Fitting a minibinder to a 2OG-Fe(II) oxygenase

How do you hold on to a surface where charged side chains lie right beside oily ones? Covering nonpolar groups usually helps two proteins associate, but stripping water from a charge is costly unless a partner replaces it. That is the problem posed by this largely helical site on a 2OG-Fe(II) oxygenase from Pseudomonadota. Nothing here comes from a binding experiment: every structure and every effect is a prediction.

Here is the target: MKNIKITTNKNNHFIGCWKIEQESLMDEIISYFENNPDKHEFGASGIGEVNKDTKDSIDISIKPKDIKSKKMLVFQKYFGHLNECYWDYLDQYDFIEKKLDNMNIGPFNIQKYNKNGHFKKWHCERESIATSHRVFAWMTYLNDLDSGHTDFLHYDISIKPEKGKTLIWPAEWTHAHRGQEVLENKYIITGWFHFPAISSSNNE

And here is our starting binder, of 74 residues: MTDEHREGFALLIYYLNAFKKSDDAKEKREIFKKFRELSDALEAAGADPDLADALYYDIFEHMTFASLKEEESR

A model of the two together, with the target as the first chain:
């Protein structure tokens, strides 16, 4: 991976940005999405229902346990690269490693936004007690676009989609963000880093 | 298999074993980066993809990413 500096005001914004240089891996993830249409679901909004005025996407949801299969090697390779981005993020903000628990990855999504698709409503990832375990969000753009930027409300930052460009940011309200309307197909893979469950290893 | 590919896989196995033996997080991260870079290079060279994939699967099973470790604890 290659670190990308986000240019903004002098204040720190806590948004990490990298390029995953193995672009063929991005193409393989898109191929997985297109070759598994039986797993496609319309993207849900904040009330748990599909509302295309709020979010207009097609998603595949993947559970961490499901990527341990040898047939899911593409995601194992992707998480190898994502781990390197996260380790660099920890080097930039060593307080995280020194004071917080190790992070888990929960269920994650591949999302396709067809032409005119969007997630234009401002939101953050930690909105309630039910989502209070989320510490960071992560996302990789799987293809290049001149549209469909990710906007961060409080930092006046707008990130252009670029194949392999990877973001890590805090789940908190300070990092309210949105996805602009796309003029062509946009693919992303996205999820969270969250605090571990207290006793998950003791569940039979 | 060419001698260069054979030497590449020998080095890849060396990194895998070093990763498994290490108990220092920063050391494991550096070993993993070297493993991943060599694995990518062997794949790009068309070296035995089944062996490369098997070794990647093995190192992934030993990753300390907590969610995957919790799901594997039995």
């Amino acid at each position: 991976m290659k670190n990308i500096k986000i240019t903004t005001n002098k204040n720190n914004h806590f948004i990490g940005c990298w390029k995953i240089e193995q672009e063929s891996l991005m193409d393989e993830i898109i191929s997985y999405f297109e070759n598994n249409p039986d797993k496609h679901e319309f993207g849900a909004s904040g009330i748990g229902e599909v509302n295309k005025d709020t979010k207009d996407s097609i998603d595949i949801s993947i559970k961490p346990k499901d990527i341990k299969s040898k047939k899911m090697l593409v995601f194992q390779k992707y998480f190898g690269h994502l781990n390197e981005c996260y380790w660099d993020y920890l080097d930039q903000y060593d307080f995280i490693e020194k004071k917080l628990d190790n992070m888990n990855i929960g269920p994650f999504n591949i999302q396709k936004y067809n032409k005119n698709g969007h997630f234009k409503k401002w939101h953050c990832e930690r909105e309630s007690i039910a989502t209070s375990h989320r510490v960071f969000a992560w996302m990789t753009y799987l293809n290049d676009l001149d549209s469909g930027h990710t906007d961060f409300l409080h930092y006046d930052i707008s990130i252009k989609p670029e194949k392999g460009k990877t973001l890590i940011w805090p789940a908190e309200w300070t990092h309210a963000h949105r996805g602009q309307e796309v003029l062509e197909n946009k693919y992303i893979i996205t999820g969270w880093f969250h605090f571990p469950a207290i006793s998950s290893s003791n569940n039979e | 298999m060419t001698d260069e590919h054979r030497e590449g896989f020998a080095l890849l196995i060396y990194y895998l074993n070093a990763f498994k033996k290490s108990d220092d997080a920063k050391e494991k991260r550096e070993i993993f980066k070297k493993f991943r870079e060599l694995s990518d290079a062997l794949e790009a060279a068309g070296a035995d993809p089944d062996l490369a994939d098997a070794l990647y699967y093995d190192i992934f099973e030993h990753m300390t990413f907590a969610s995957l470790k919790e799901e594997e604890s039995r």

The binder meets the target with its second and third helices and a tail of loop and strand. A script chooses the mutations, and each mutant is built on the running best and compared with it.

1. We begin with F60Y, F65H and E70L. Binder F60 touches target Q76, F65 lies against target N83 and F193, and E70 hydrogen-bonds to target N104. With these introduced, predicted affinity rises, and all three stay in the new running best. Y60 now reaches target F79 too, while H65 and L70 have no lasting partners. The binder repositions, moving its L68 onto target Y86, M103 and I105. That nonpolar contact may help, but we cannot divide the credit.

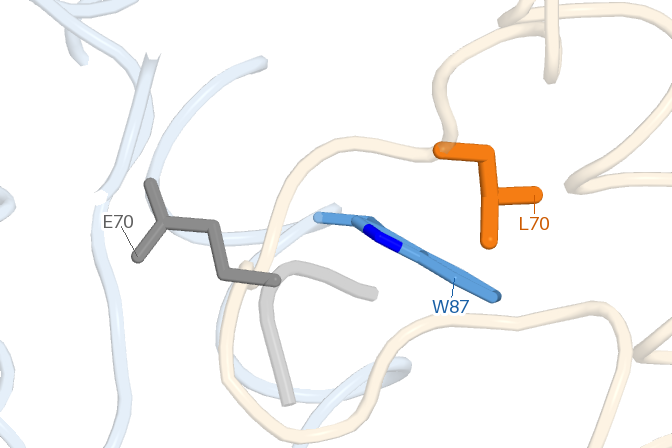
E70L near target W87, with the old binder overlaid on the new pose and, as in all close-ups, the old side chain gray, the new one orange and target residues blue. The close-ups each come from a single predicted structure, whose polar contacts are dashed; the description keeps to bonds found in a majority of the models.

2. Next, L68E replaces a leucine resting on target N83, Y86, M103, I105 and F193. Carrying it, the binder is about unchanged in predicted binding, so we keep the running best. The pose moves, and the glutamate leaves that patch for target K68. The contacts do not explain why this costs so little, though a flexible tail may have several comparable arrangements.

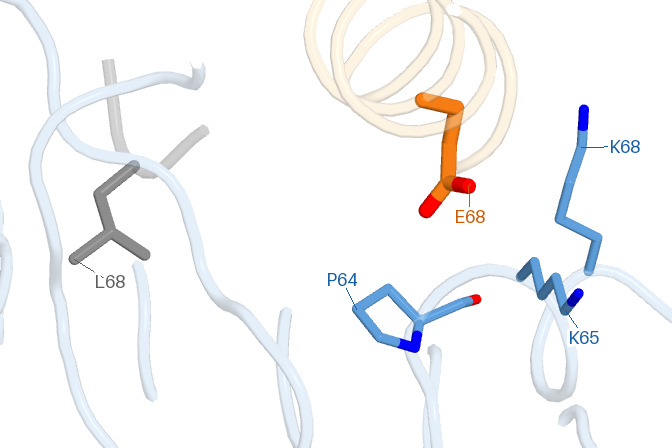
L68E with target P64, K65 and K68, the old binder overlaid on the new pose.

3. Now take R29I and Y56Q. Binder R29 lies against target W87 and forms a salt bridge with target E97, while Y56 covers target L73 and K77. The binder bearing both is predicted to underperform the running best by a wide margin. No reliable complex emerges. Losing a charge pair and an aromatic ring together may be too much, but we cannot separate them.

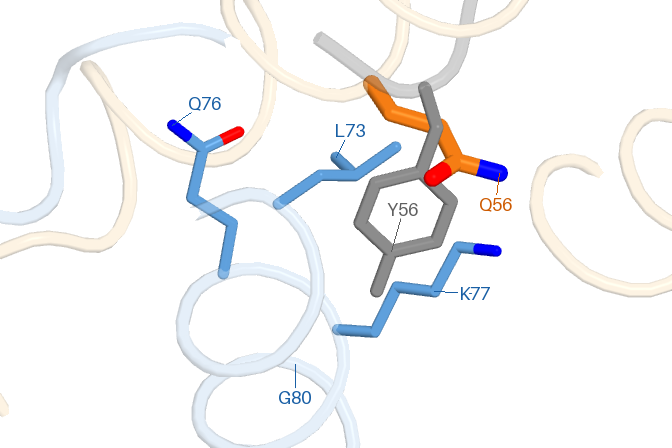
Y56Q with target L73, Q76, K77 and G80.

4. With L68M and K69R, we change the leucine on the patch around target Y86 and a lysine with no regular partner. Introduced into this binder, they have little effect on predicted binding and are not kept. M68 covers most of the same patch, as a flexible nonpolar side chain might. R69 makes backbone hydrogen bonds with target M103 and I105, without evident net gain.

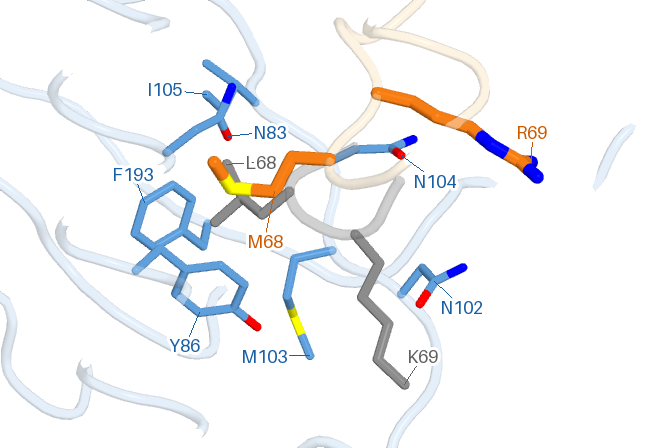
L68M and K69R with target N83, Y86, M103, I105 and F193.

5. Consider R29K, E43D and S67T. Binder R29 contacts target W87 and E97; E43 pairs with target K77 but sits near the like charge of target E28; S67 grazes target N83, N102 and M103. Modified this way, the binder falls in predicted affinity. Yet K29 keeps the arginine's partners, D43 keeps its salt bridge away from target E28, and T67 reaches target W87. These contacts leave the loss unexplained.

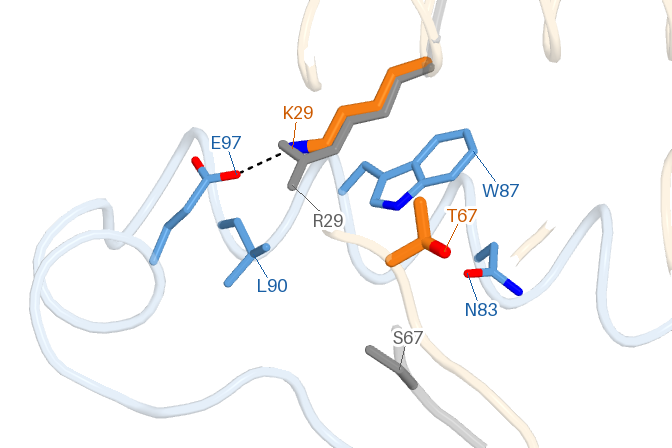
S67T and R29K with target N83, W87, L90 and E97, the old binder overlaid on the new pose.

6. Here are F32Y, Y57L and E61F. Binder F32 sits over target G80 and W87. Y57 hydrogen-bonds to the backbone of target K68 and touches target K70 and Q76, while E61 only brushes that K68. Predicted affinity for this mutant is severely compromised, and its placement is uncertain. Leucine cannot make the tyrosine's hydrogen bond, and an added hydroxyl may fit poorly at position 32; either could contribute.

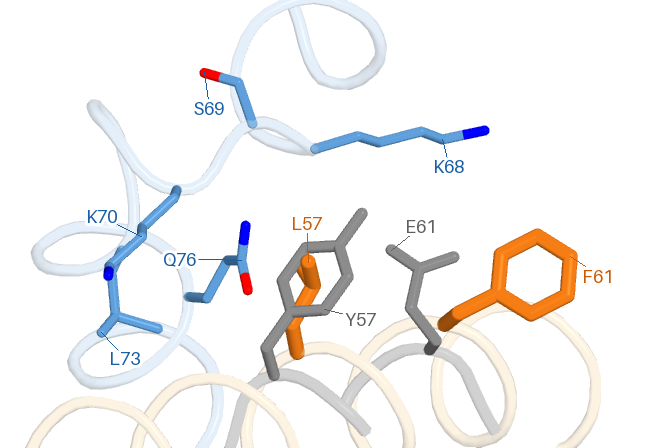
Y57L and E61F with target K68, K70, L73 and Q76.

7. A66T changes an alanine that makes no consistent contact. With it introduced, predicted affinity holds roughly steady, and the running best stands. The threonine touches target W87, but apparently this small addition is worth little.

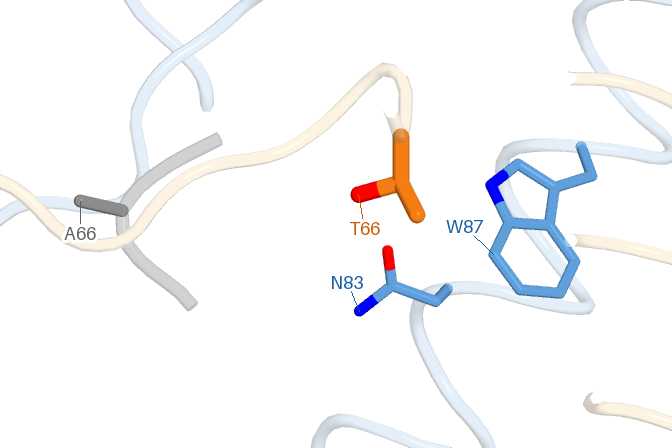
A66T with target N83 and W87, the old binder overlaid on the new pose.

8. We turn to F32H, A66M and K69R. Binder F32 covers target G80 and W87; the other two have no stable partners. Carrying these, the binder is greatly impaired in predicted binding. H32 keeps those neighbors and hydrogen-bonds to target E84, M66 finds nothing, and R69 only skims the target. Binder K33 loses target W87, and Y60 loses target F79. Perhaps a polar ring suits the flat surface over a glycine less well, though it is not tested alone.

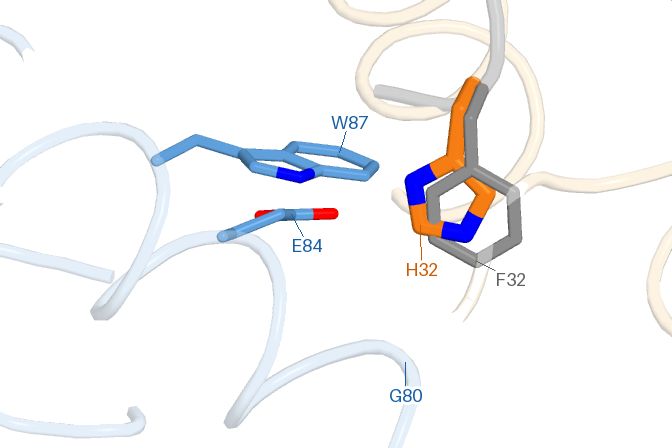
F32H with target G80, E84 and W87.

9. S39F alters a serine in the second helix with no persistent target contact. The binder bearing it is predicted to outperform the running best by far, and takes its place. F39 lies against target K77. Lysine has a long hydrocarbon stem beneath its charge, which a ring can cover while the tip remains free for salt bridges. Binder Y56 also gains a hydrogen bond to the backbone of target Q76, and Y57 reaches target L73, suggesting that the whole neighborhood fits more snugly.

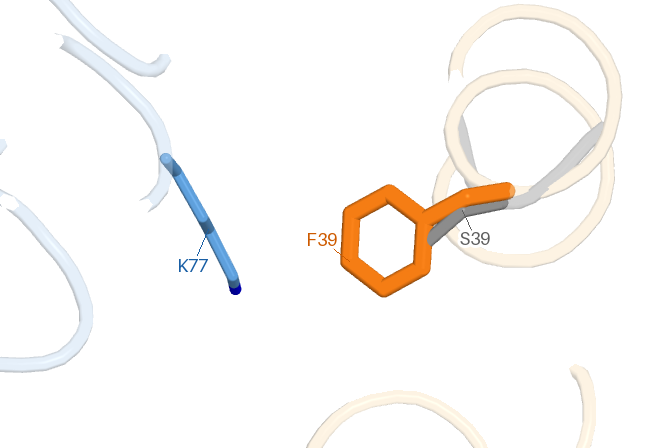
S39F with target K77.

10. Next come F32D, K33Y and A54W. Binder F32 touches target G80, E84 and W87, K33 touches the latter two, and A54 has no regular partner. Together, the mutations sharply impair predicted binding. No dependable pose is found. Aspartate would remove the ring and put a negative charge beside target E84, a plausible cause, although the two bulky additions could also matter.

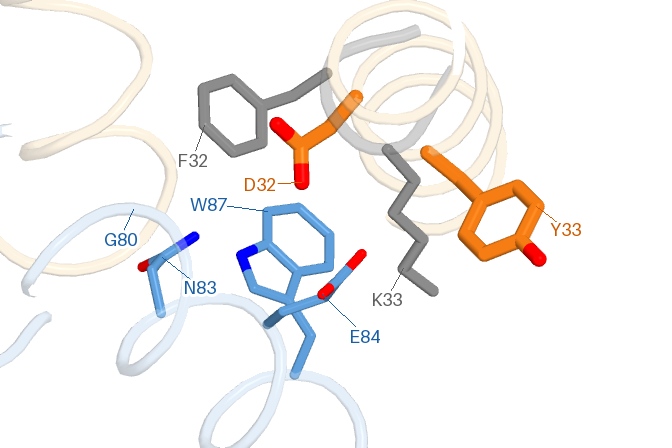
F32D and K33Y with target G80, N83, E84 and W87.

11. R29M and F39L replace the arginine contacting target W87 and E97 and the ring on target K77. With the binder so modified, its predicted affinity falls steeply. M29 touches target N83 and W87 but cannot form the salt bridge, and L39 no longer holds target K77. Binder F32 and K33 also lose target W87. Both ends of this contact surface seem to suffer.

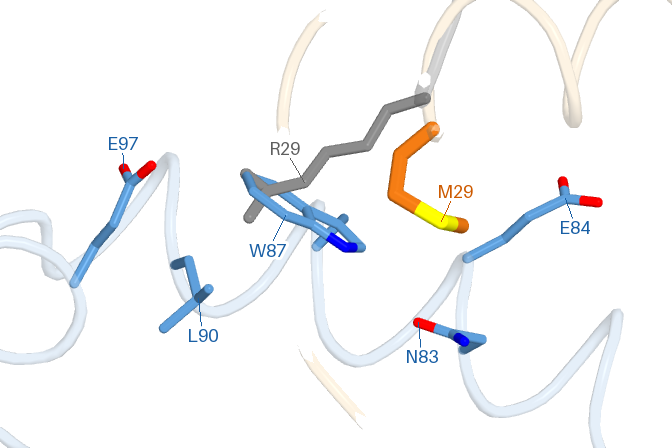
R29M with target N83, E84, W87, L90 and E97.

12. Now combine F39L, D40N and Y60N. Binder F39 rests on target K77, D40 hydrogen-bonds to target Q22, and Y60 touches target Q76 and F79. Predicted affinity is heavily compromised. L39 again misses the lysine, N40 makes only glancing contact, and N60 keeps target Q76 but loses F79. Binder Y56 loses its backbone hydrogen bond too. The smaller side chains probably leave too much uncovered.

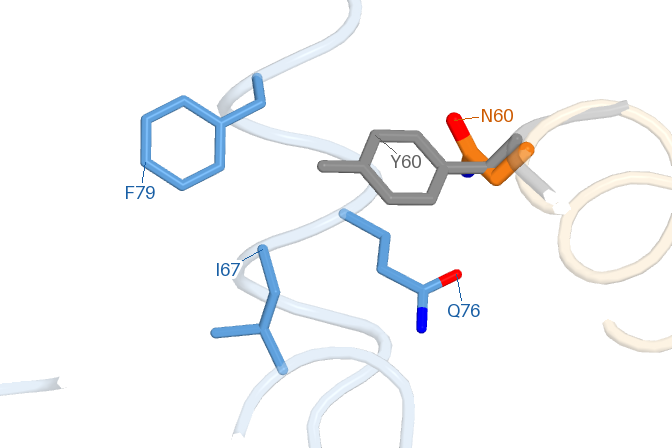
Y60N with target I67, Q76 and F79.

13. Take K33R, Y56F and L68F. Binder K33 touches target E84 and W87; Y56 lies along target Q76 and K77, hydrogen-bonding to the backbone of Q76; L68 meets target Y86, I105 and F193. With these introduced, predicted affinity falls. F68 spreads further, reaching target F79 and L82 among others, but R33 hardly engages and F56 lacks the hydrogen-bonding hydroxyl. Those losses may outweigh the broader contact.

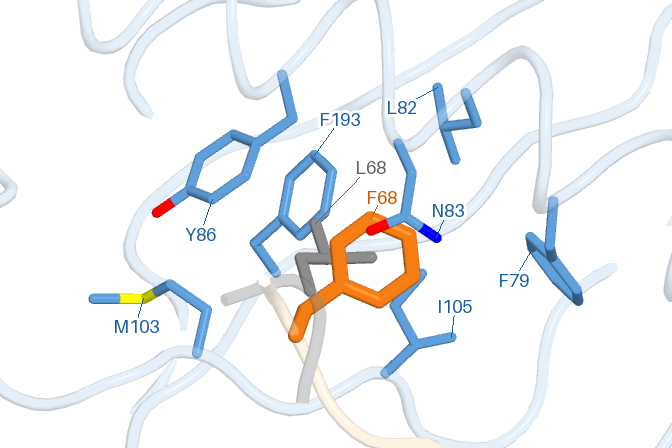
L68F with target F79, L82, Y86, M103, I105 and F193.

14. We come to M63L and E72M. Binder M63 touches target N83 and W87, and E72 has no settled partner. Carrying both, the binder is improved in predicted binding and becomes the running best. L63 keeps target W87, while M72 nestles among target P64, I67, F79 and I105, a nonpolar cluster that should suit methionine better than glutamate. The tail rearranges: binder L68 moves to target W87, and L70 now occupies the patch around target Y86. Binder K26 also pairs with target E97. The methionine is an attractive explanation, but the mutations come together.

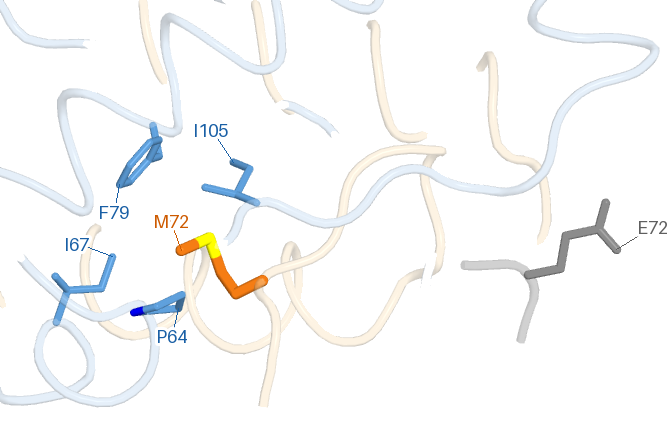
E72M with target P64, I67, F79 and I105, the old binder overlaid on the new pose.

15. R29Y and Y57F change the arginine paired with target E97 and the tyrosine hydrogen-bonded to the backbone of target K68. This mutant is predicted to underperform the running best. Y29 touches target E84 and W87, and F57 keeps its neighbors, but neither preserves the original polar link. The binder shifts, and its K26 loses target E97 too. Ring contact apparently does not make up for these losses.

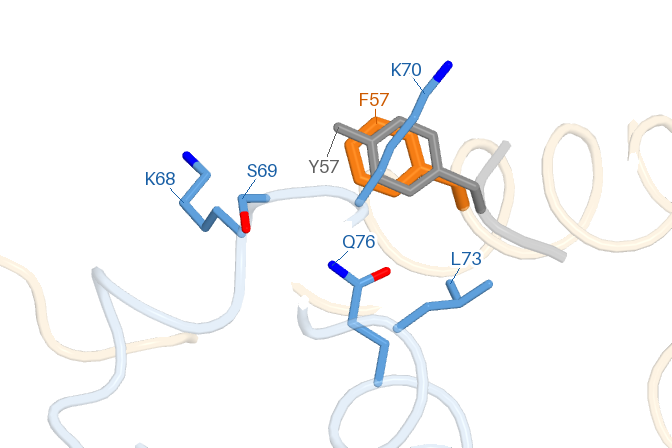
Y57F with target K68, K70, L73 and Q76.

16. Consider E43Q, L63W and L70K. Binder E43 bonds with target Q22 and K77, L63 touches target W87, and L70 covers the patch around target Y86 and F193. Introduced together, they impair predicted binding. Q43 loses the salt bridge, W63 moves to target F79, G80 and N83, and K70 holds nothing as the pose changes. A charged lysine probably suits the vacated patch poorly, though any of the three could be responsible.

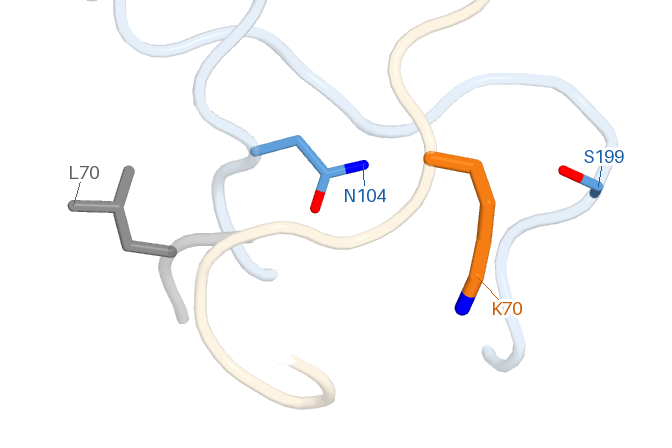
L70K with target N104 and S199, the old binder overlaid on the new pose.

17. Now R29Y comes with Y60F. Binder R29 contacts target W87 and E97, and Y60 contacts target Q76 and F79. Modified through this pair, the binder drops far in predicted affinity. F60 keeps the same partners, but the pose moves: both salt bridges to target E97 disappear, and binder F32 loses target W87. Losing the arginine is a recurring suspect; the contacts show no direct role for the missing hydroxyl.

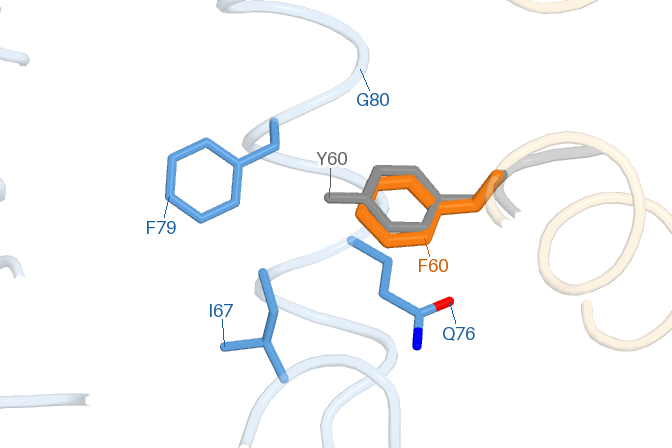
Y60F with target I67, Q76, F79 and G80.

18. T64E replaces a threonine in the third helix that has no sustained contact with the target. Predicted affinity is improved, and we keep the mutation. The glutamate has no lasting contact either, so the interface offers no explanation. Glutamate generally favors a helix more than threonine does, which might steady the binder itself.

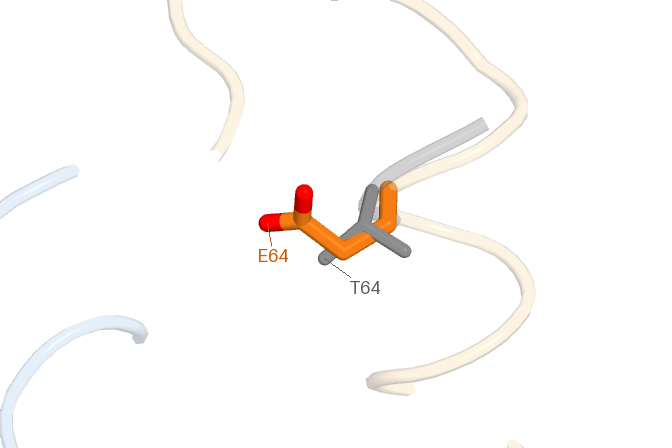
T64E, with no target residue close enough to be drawn.

That last mutant is our overall best, with a confidently modelled interface and predicted binding far better than the start. It carries S39F, F60Y, M63L, T64E, F65H, E70L and E72M.

Its sequence is: MTDEHREGFALLIYYLNAFKKSDDAKEKREIFKKFRELFDALEAAGADPDLADALYYDIYEHLEHASLKLEMSR

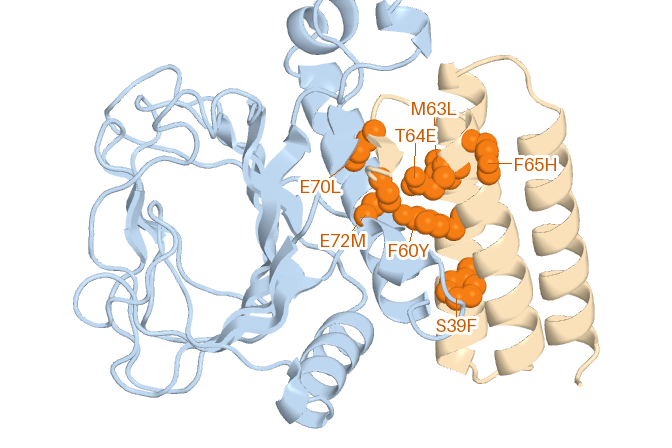
The whole final complex, with the target pale blue, the binder pale orange and side chains that differ from the start as orange spheres.

So what does this target want? Most clearly, the predictions favor phenylalanine at binder position 39, covering target K77 while binder E43 and D53 pair with its charge. They also favor keeping F32 over target G80 and W87, R29 beside target W87 and E97, and tyrosines at binder positions 56, 57 and 60, the first two bonding to the target backbone. That evidence is less direct, because those positions change only in combination.

In the tail, the favored design puts leucine at 70 on the patch around target Y86 and F193, and methionine at 72 between target I67, F79 and I105, with backbone hydrogen bonds along target M103 and I105. Just before the tail, it has leucine at 63 against target W87 and glutamate at 64, away from the target.

The predictions argue against shrinking the ring at binder position 39, putting polar groups at 32 or a charge at the final position 70, and giving up the salt bridges or tyrosine hydrogen bonds. Nor do they reward every added contact, so judge each by what the rest of the interface gives up.